Researcher: The target is a BlaI/MecI/CopY family transcriptional regulator from Actinomycetes, with this sequence: MTPRITAPGAAPRSAAYSGVGTATADPTREERALIHLGELEAAVMESLWSAPGPQTVRQVLGTLDRDPEPAYTTVMTVLDNLYRKDMTTRERQGRAWAYRPAQSRAEYDASRMAEVLDSSSDKEAVFLKFVDSISTDEIAQLRTLLDETGRSE

The starting design is an 89-residue minibinder: QSEEEAEEARQRRLAREFGALAREIERLIERVRNPEKRRAYRRALRKLRRLHAASTDSYVSELLVVMMKYFLRIVEEGVEEEEEEAAAQ

This is the structural model for those sequences.
């Protein structure tokens, strides 16, 4: 039975880095994790890509619609990590940092494709075969194919 | 300036960038000595041009530009490998 140490702030609000996946499991999972973003990191990047300009931690937090709602310090840590990974740039906005994407959404997706190709033993053959397989009728599916190869949630 | 005008400007920039990459890749393909490799590169370039011409979405157009940058590196490395092999003989 639970002696129920009901310190409500201990569990989900203790700046637990939930939703940001660093795959440390078997080699197959680690290879997929080289394509990167954990769930919360992806949500933060989507917020930044959708914004008209640089966003502070508070502004990003205000755009996230997640259950449970992430703590301010969790979002701050995610943005700092993204900055250290060169996924964002930042500038001062008063006393706070404001962040913007370092790459467009398409540039990021294409870099994920390049990482998958570079992990191949024959990246030339894989790239040429991939290009050959795409039809003009499936151009809209190119985005979906890149999401499927780079994301396994 | 409306969102539509900004999107059109972005599309024009992407088209110019694609064209420049395509011309550079064409020049490099002419240096490829292996006829099977040269044909494969030409086929891929033609395909990417058709995809670009069919594109009406700036996301897809930008993705194609980045694919062209990756393709440029593949062809550059292919030419360099052939030149290194020739020099070693």
């Amino acid at each position: 039975m639970t002696p129920r140490i009901t310190a409500p702030g201990a569990a989900p609000r203790s700046a637990a880095y939930s939703g940001v996946g660093t795959a440390t499991a078997d080699p197959t999972r680690e290879e997929r994790a080289l394509i990167h973003l954990g769930e919360l990191e992806a949500a933060v990047m989507e917020s930044l890509w959708s914004a008209p300009g640089p966003q502070t931690v508070r502004q990003v937090l205000g755009t996230l619609d997640r259950d449970p709602e992430p703590a301010y310090t969790t979002v701050m840590t995610v943005l700092d990590n993204l900055y250290r990974k060169d996924m964002t740039t930042r500038e001062r906005q008063g006393r706070a940092w404001a962040y913007r994407p370092a790459q467009s959404r398409a540039e990021y997706d294409a870099s994920r494709m390049a990482e998958v190709l570079d992990s191949s033993s024959d990246k030339e053959a894989v790239f040429l075969k991939f290009v050959d397989s795409i039809s003009t009728d499936e151009i809209a599916q190119l985005r979906t194919l890149l999401d499927e190869t780079g994301r396994s949630e | 300036q409306s969102e539509e005008e900004a999107e059109e400007a972005r599309q024009r920039r992407l088209a110019r960038e694609f064209g420049a990459l395509a011309r550079e890749i064409e020049r490099l393909i002419e240096r490829v000595r292996n006829p099977e490799k040269r044909r494969a590169y030409r086929r891929a370039l033609r395909k990417l041009r058709r995809l670009h011409a069919a594109s009406t979405d700036s996301y897809v157009s930008e993705l194609l530009v980045v694919m062209m940058k990756y393709f440029l590196r593949i062809v550059e490395e292919g030419v360099e490998e052939e030149e290194e092999e020739a020099a070693a003989q």

How does it sit on the target?

Modeller: Every structure and outcome here is computed by a predictive model, and none is confirmed by experiment. The binder lays its second and third helices against the target's C-terminal helices. From helix 2, Tyr41 hydrogen bonds to the target's Glu124, Lys47 hydrogen bonds to the target's backbone, and Leu48 and Leu51 rest on the target's Val131 and Ile139, respectively. From helix 3, Leu63, Met67, Phe71 and Ile74 cover a largely nonpolar surface that includes the target's Ala110, Met113 and Phe127. The binder's Tyr59 and Tyr70 hydrogen bond to the target's Asp109 and Asp118.

Researcher: With that as the reference, what happens with Y41I, F71A, I74L and E77G together?

Modeller: They give a predicted loss. In the reference, Tyr41 meets the target's Glu124 and Leu128, Phe71 and Ile74 lean on its Phe127, and Glu77 grazes its Lys123. The new design has no reliable placement, so its contacts are unknown. Removing two aromatic rings and putting glycine in a helix could each be costly, but their effects cannot be separated. The reference stays.

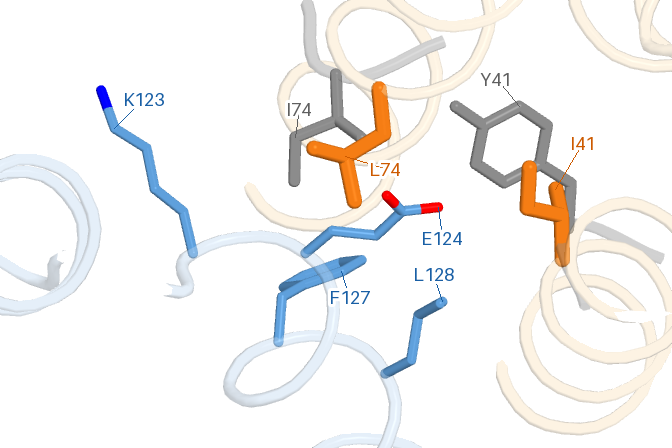
I74L and Y41I near Lys123, Glu124, Phe127 and Leu128, with old side chains gray, new ones orange and target residues blue. Throughout, dashed lines are the polar contacts of just the one model drawn; the discussion ignores those that don't recur across predictions.

Researcher: What about G78R, in helix 3?

Modeller: It scores level with the reference, which is kept. Gly78 has no lasting contact, while the arginine forms a salt bridge with the target's Glu124. The binder's Lys37 also reaches that glutamate, and its Ala54 leaves the target's Thr136. An exposed charge pair competes with water, which may be why it adds so little.

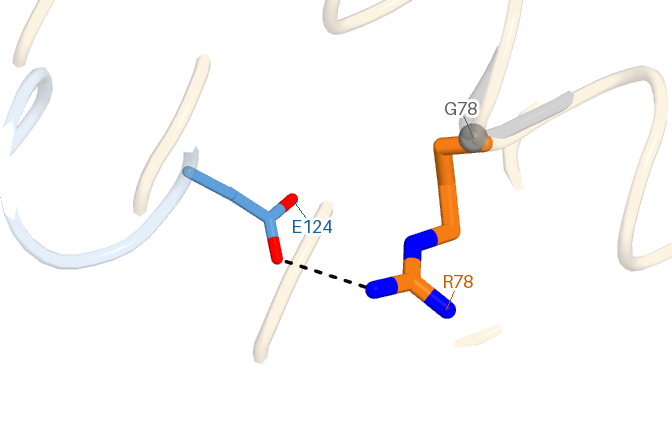
G78R beside the target's Glu124, with the old binder overlaid on the new pose.

Researcher: And K47F, in helix 2?

Modeller: Predicted affinity falls sharply, so the substitution is dropped. Lys47 lies against the target's Val131 and hydrogen bonds to the backbone of Val131, Asp132 and Ile134, where a helix ends in a loop. With phenylalanine, the binder has no trustworthy pose. A wide, rigid ring may not fit where a slender side chain does.

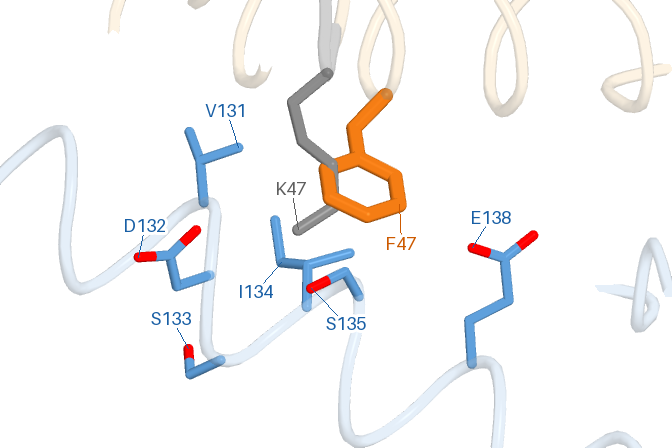
K47F next to the target's Val131, Asp132 and Ile134.

Researcher: What does A6R do in helix 1?

Modeller: The prediction is essentially unchanged. Neither alanine nor arginine holds a contact with the target from here, although the binder's Ala54 slips off the target's Thr136. The starting design remains the reference.

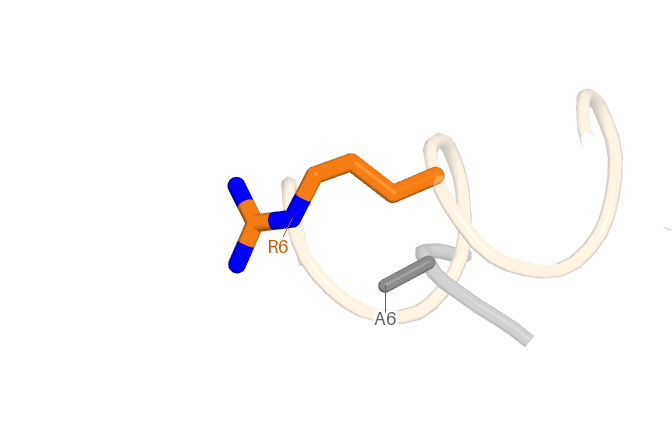
A6R, with no target residue near enough to be drawn.

Researcher: How do E36R, V60I, I74L and G78R fare as a set?

Modeller: This design is expected to be a stronger binder, and it becomes the reference. Position 36 stays clear of the target, and Ile60 rests on the target's Ile139 as valine did. Leu74 keeps isoleucine's contacts with the target's Glu124 and Phe127 and adds Lys123. Arg78 again pairs with Glu124, and the binder's Leu63 picks up the target's Ala106. Fuller nonpolar packing may contribute, but no one substitution can take the credit. G78R alone is neutral, and I74L also appears in the earlier set that scores below the start.

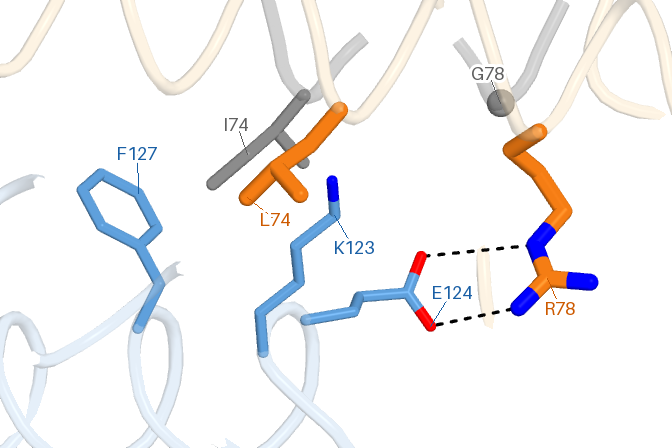
I74L and G78R with the target's Lys123, Glu124 and Phe127.

Researcher: On that background, what about Y59W?

Modeller: It is expected to hurt. In the reference, Tyr59 of helix 3 lies against the target's Arg105, Ala106 and Leu146 and hydrogen bonds to its Asp109. Tryptophan touches Ala106 and Arg143 but makes no such bond. The binder's Leu51 and Leu63 also lose contact with the target's Ile139 and Ala106. I infer that the site suits tyrosine's size and hydroxyl, and Tyr59 stays.

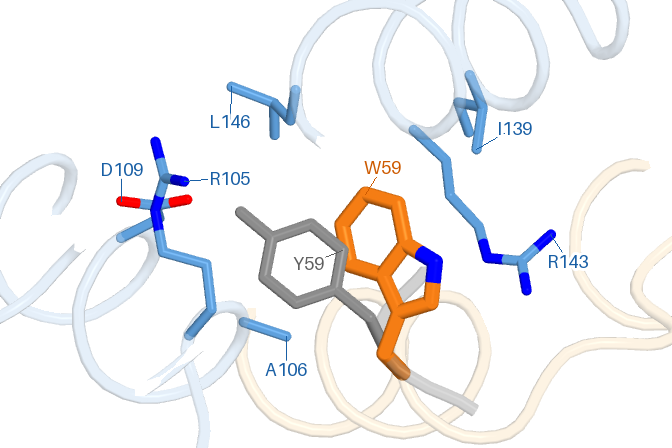
Y59W among the target's Arg105, Ala106, Asp109, Arg143 and Leu146.

Researcher: Suppose Y41M, D57E, L74V and R78L are combined.

Modeller: That brings a large predicted loss. Met41 still touches the target's Leu128 but gives up tyrosine's packing and hydrogen bond with Glu124. In the binder's loop, Glu57 loses aspartate's contact with the target's Arg143. The shorter Val74 reaches Glu124 but no longer Lys123 or Phe127, and Leu78 cannot form a salt bridge. The binder's Glu77 also loses its pairing with the target's Lys123. The contacts around Glu124 thin out together, a plausible cause that cannot be pinned on one substitution. None is carried forward.

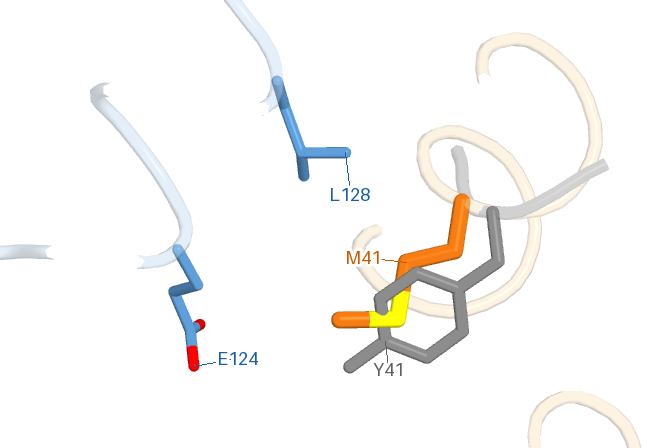
Y41M beside the target's Glu124 and Leu128.

Researcher: What if position 47 takes isoleucine, K47I?

Modeller: Predicted affinity holds steady. Isoleucine keeps the contact with the target's Val131 but cannot make lysine's hydrogen bonds to the backbone. The binder's Arg43 gains a salt bridge to the target's Asp132, while its Ile60 and Leu63 lose some packing. Those hydrogen bonds therefore look dispensable, which points to bulk or shape as phenylalanine's problem. The reference keeps Lys47.

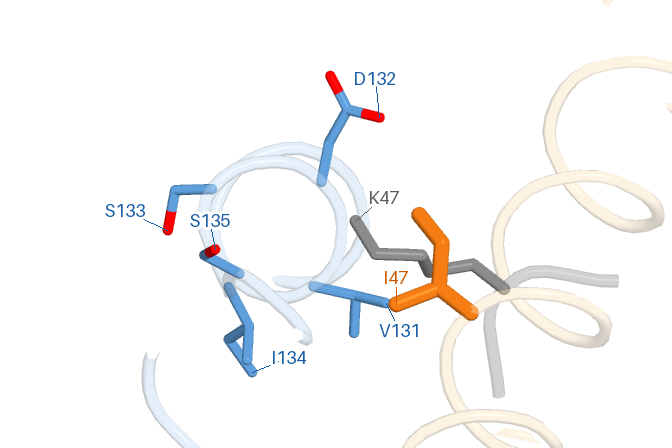
K47I by the target's Val131, Asp132 and Ile134.

Researcher: How about R10K, L48M, L51Q and Y70I?

Modeller: The combination scores below the reference and is set aside. Position 10 is off the interface, and Met48 touches the target's Val131 as leucine does. Gln51 gains a hydrogen bond to the target's Thr136 but loses leucine's contact with Ile139. Ile70 retains only the target's Phe127, giving up Ala114, Leu117 and the hydrogen bond to Asp118. The lost packing at 51 and 70 is a likely cause, though neither is isolated here.

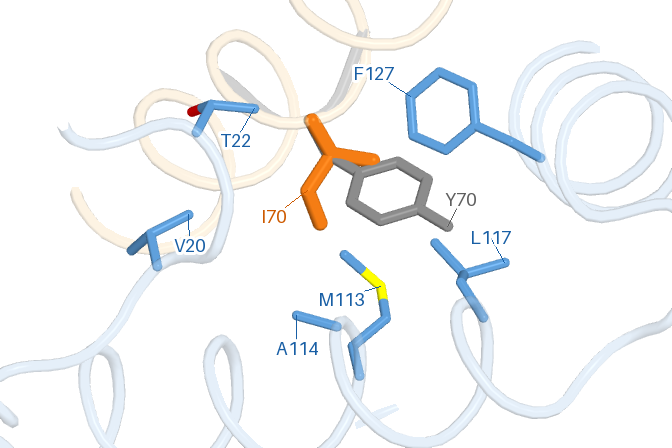
Y70I near the target's Met113, Ala114, Leu117 and Phe127, with the old binder overlaid on the new pose.

Researcher: And Y70H by itself?

Modeller: Predicted affinity falls, so Tyr70 is retained. Histidine still touches the target's Asp118 and Phe127, but the hydrogen bond goes, as does the packing against Ala114 and Leu117. The binder's Glu77 also parts from the target's Lys123. Tyrosine seems to do two jobs, covering nonpolar surface with its ring and reaching the aspartate with its hydroxyl, and neither histidine nor isoleucine matches that.

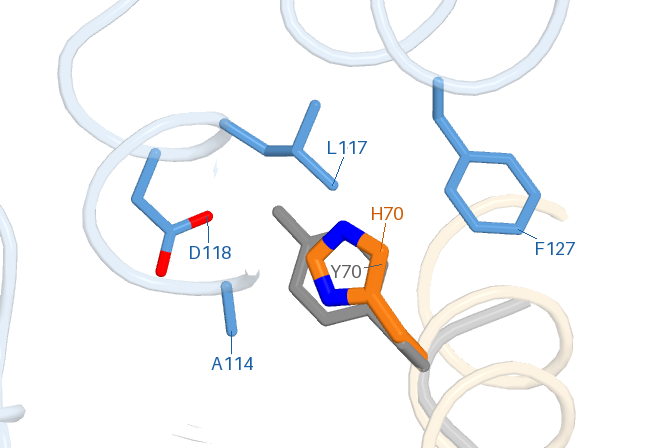
Y70H with the target's Ala114, Leu117, Asp118 and Phe127, the old binder overlaid on the new pose.

Researcher: What does L14F do, back in helix 1?

Modeller: It gives a predicted gain and joins the reference. Neither side chain has a persistent contact with the target. Elsewhere, the binder's Leu63 trades the target's Asp109 for Leu146. The ring might alter how the binder's own helices pack, but the contacts do not explain the gain.

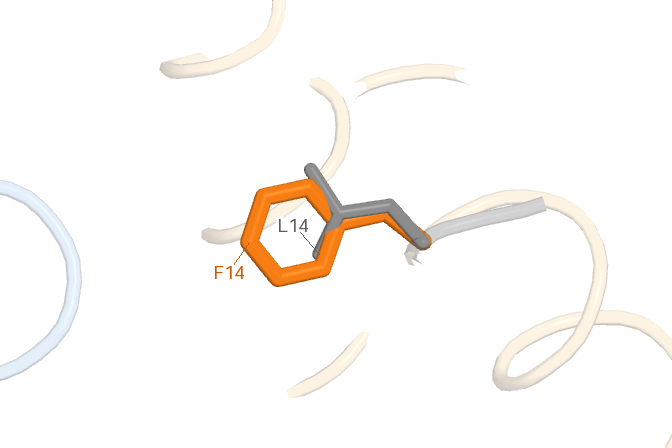
L14F, with the old binder overlaid on the new pose and no target residue close enough to show.

Researcher: What about V66Y, in helix 3?

Modeller: It is expected to help, and it is carried forward. Valine touches only the target's Ala110. Tyrosine keeps that contact, lies along the target's Glu107 and hydrogen bonds to it, while the binder's Leu63 lets go of the target's Ala106 and Leu146. The gain could come from the added reach, or from removing valine, whose branching close to the backbone suits helices poorly.

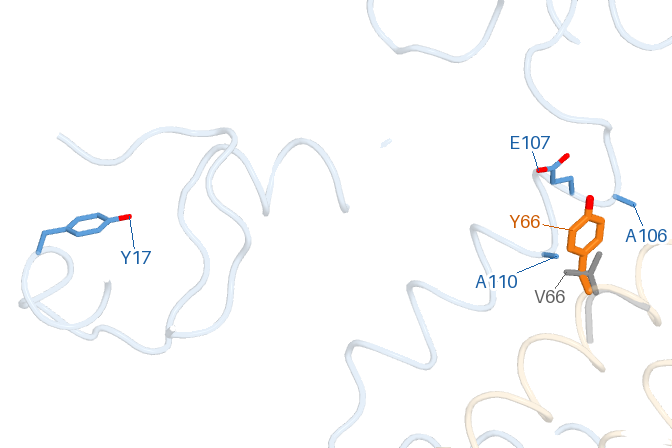
V66Y next to the target's Ala106, Glu107 and Ala110.

Researcher: How does F71I compare with this reference?

Modeller: The two score about alike. Isoleucine rests on the target's Phe127 as phenylalanine does, so an aromatic pair seems unnecessary. The binder's Arg73 comes near the target's similarly charged Lys123, with no evident net cost. Phe71 stays.

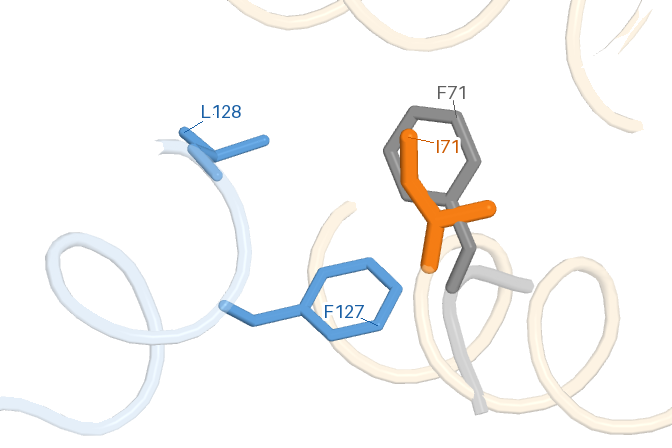
F71I by the target's Phe127 and Leu128.

Researcher: What happens with Y66N?

Modeller: There is no clear predicted change, and the reference keeps Tyr66. Asparagine touches the target's Ala110 but loses both the packing and the hydrogen bond with Glu107. Those contacts are thus unlikely to be the whole reason tyrosine scores above valine. Being rid of valine may matter more, though asparagine is no strong helix former either.

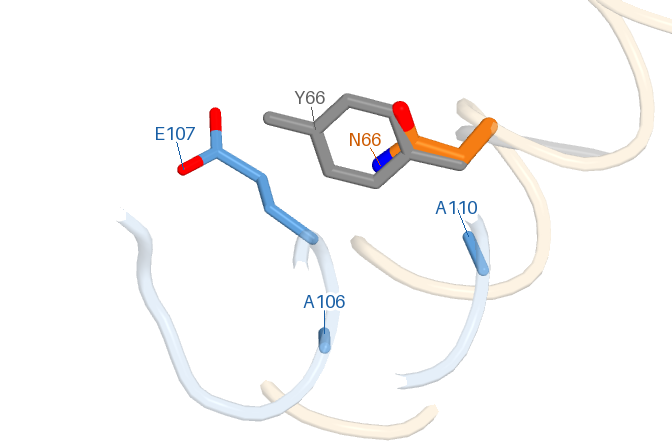
Y66N near the target's Ala106, Glu107 and Ala110.

Researcher: And F71M?

Modeller: Predicted affinity stays about where it is, as does the reference. Methionine takes over the contact with the target's Phe127, and the binder's Ala44 now touches the target's Val131. With phenylalanine, isoleucine and methionine all comparable, this position appears to accept sizeable nonpolar side chains of varied shape.

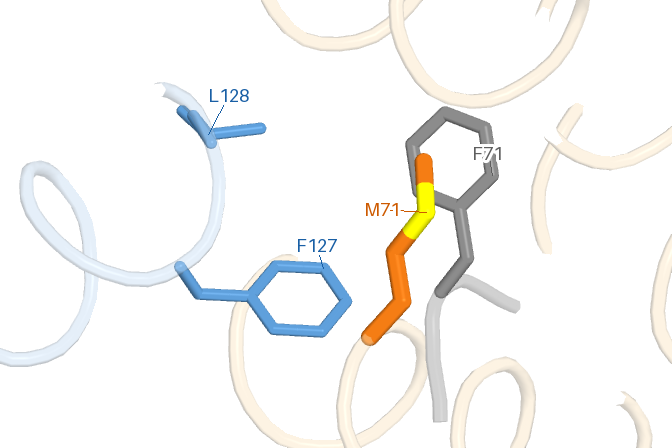
F71M against the target's Phe127 and Leu128.

Researcher: What comes of Q1P, R43K, T56D and R78Q together?

Modeller: The set scores on a par with the reference and is not adopted. Position 1 stays away from the target, and Lys43 preserves arginine's salt bridge with the target's Asp132. Asp56 loses threonine's loop contact with the target's Arg143, and Gln78 only brushes Glu124. Opposing effects could cancel, but this agrees with G78R alone in suggesting that the salt bridge at 78 counts for little.

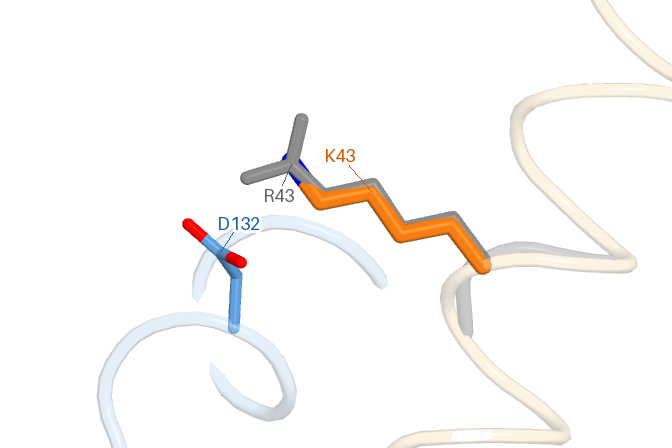
R43K beside the target's Asp132.

Researcher: Which design is best overall?

Modeller: The one carrying L14F, E36R, V60I, V66Y, I74L and G78R. It scores far above the start, and its interface is predicted with confidence. Its sequence is: QSEEEAEEARQRRFAREFGALAREIERLIERVRNPRKRRAYRRALRKLRRLHAASTDSYISELLVYMMKYFLRLVEERVEEEEEEAAAQ

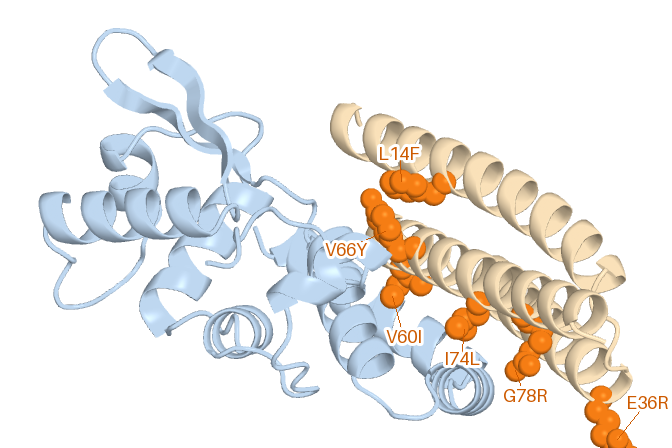
The final complex, with the target pale blue, the binder pale orange and side chains that differ from the start as orange spheres.

Researcher: So what does this target want from a binder?

Modeller: The predictions favor a nonpolar core bordered by tyrosines. Binder positions 48, 51, 63, 67, 71 and 74 supply the core, covering the target's Ala110, Met113, Phe127, Phe130, Val131 and Ile139, though most are not tested singly. Position 71 accepts phenylalanine, isoleucine or methionine. The clearest preferences are for Tyr59 and Tyr70, which pack while hydrogen bonding to the target's Asp109 and Asp118. Tyr41, facing the target's Glu124, also looks worth keeping, but that evidence comes only from combined substitutions.

At binder position 66, tyrosine is favored over valine, and asparagine does about as well as tyrosine. Position 47 takes lysine or isoleucine, and Phe14 is favored despite lying off the interface. The predictions argue against phenylalanine at 47, tryptophan at 59, histidine at 70, and thinning several contacts around the target's Glu124 and Phe127 at once. An extra salt bridge at the edge is not expected to strengthen binding on its own.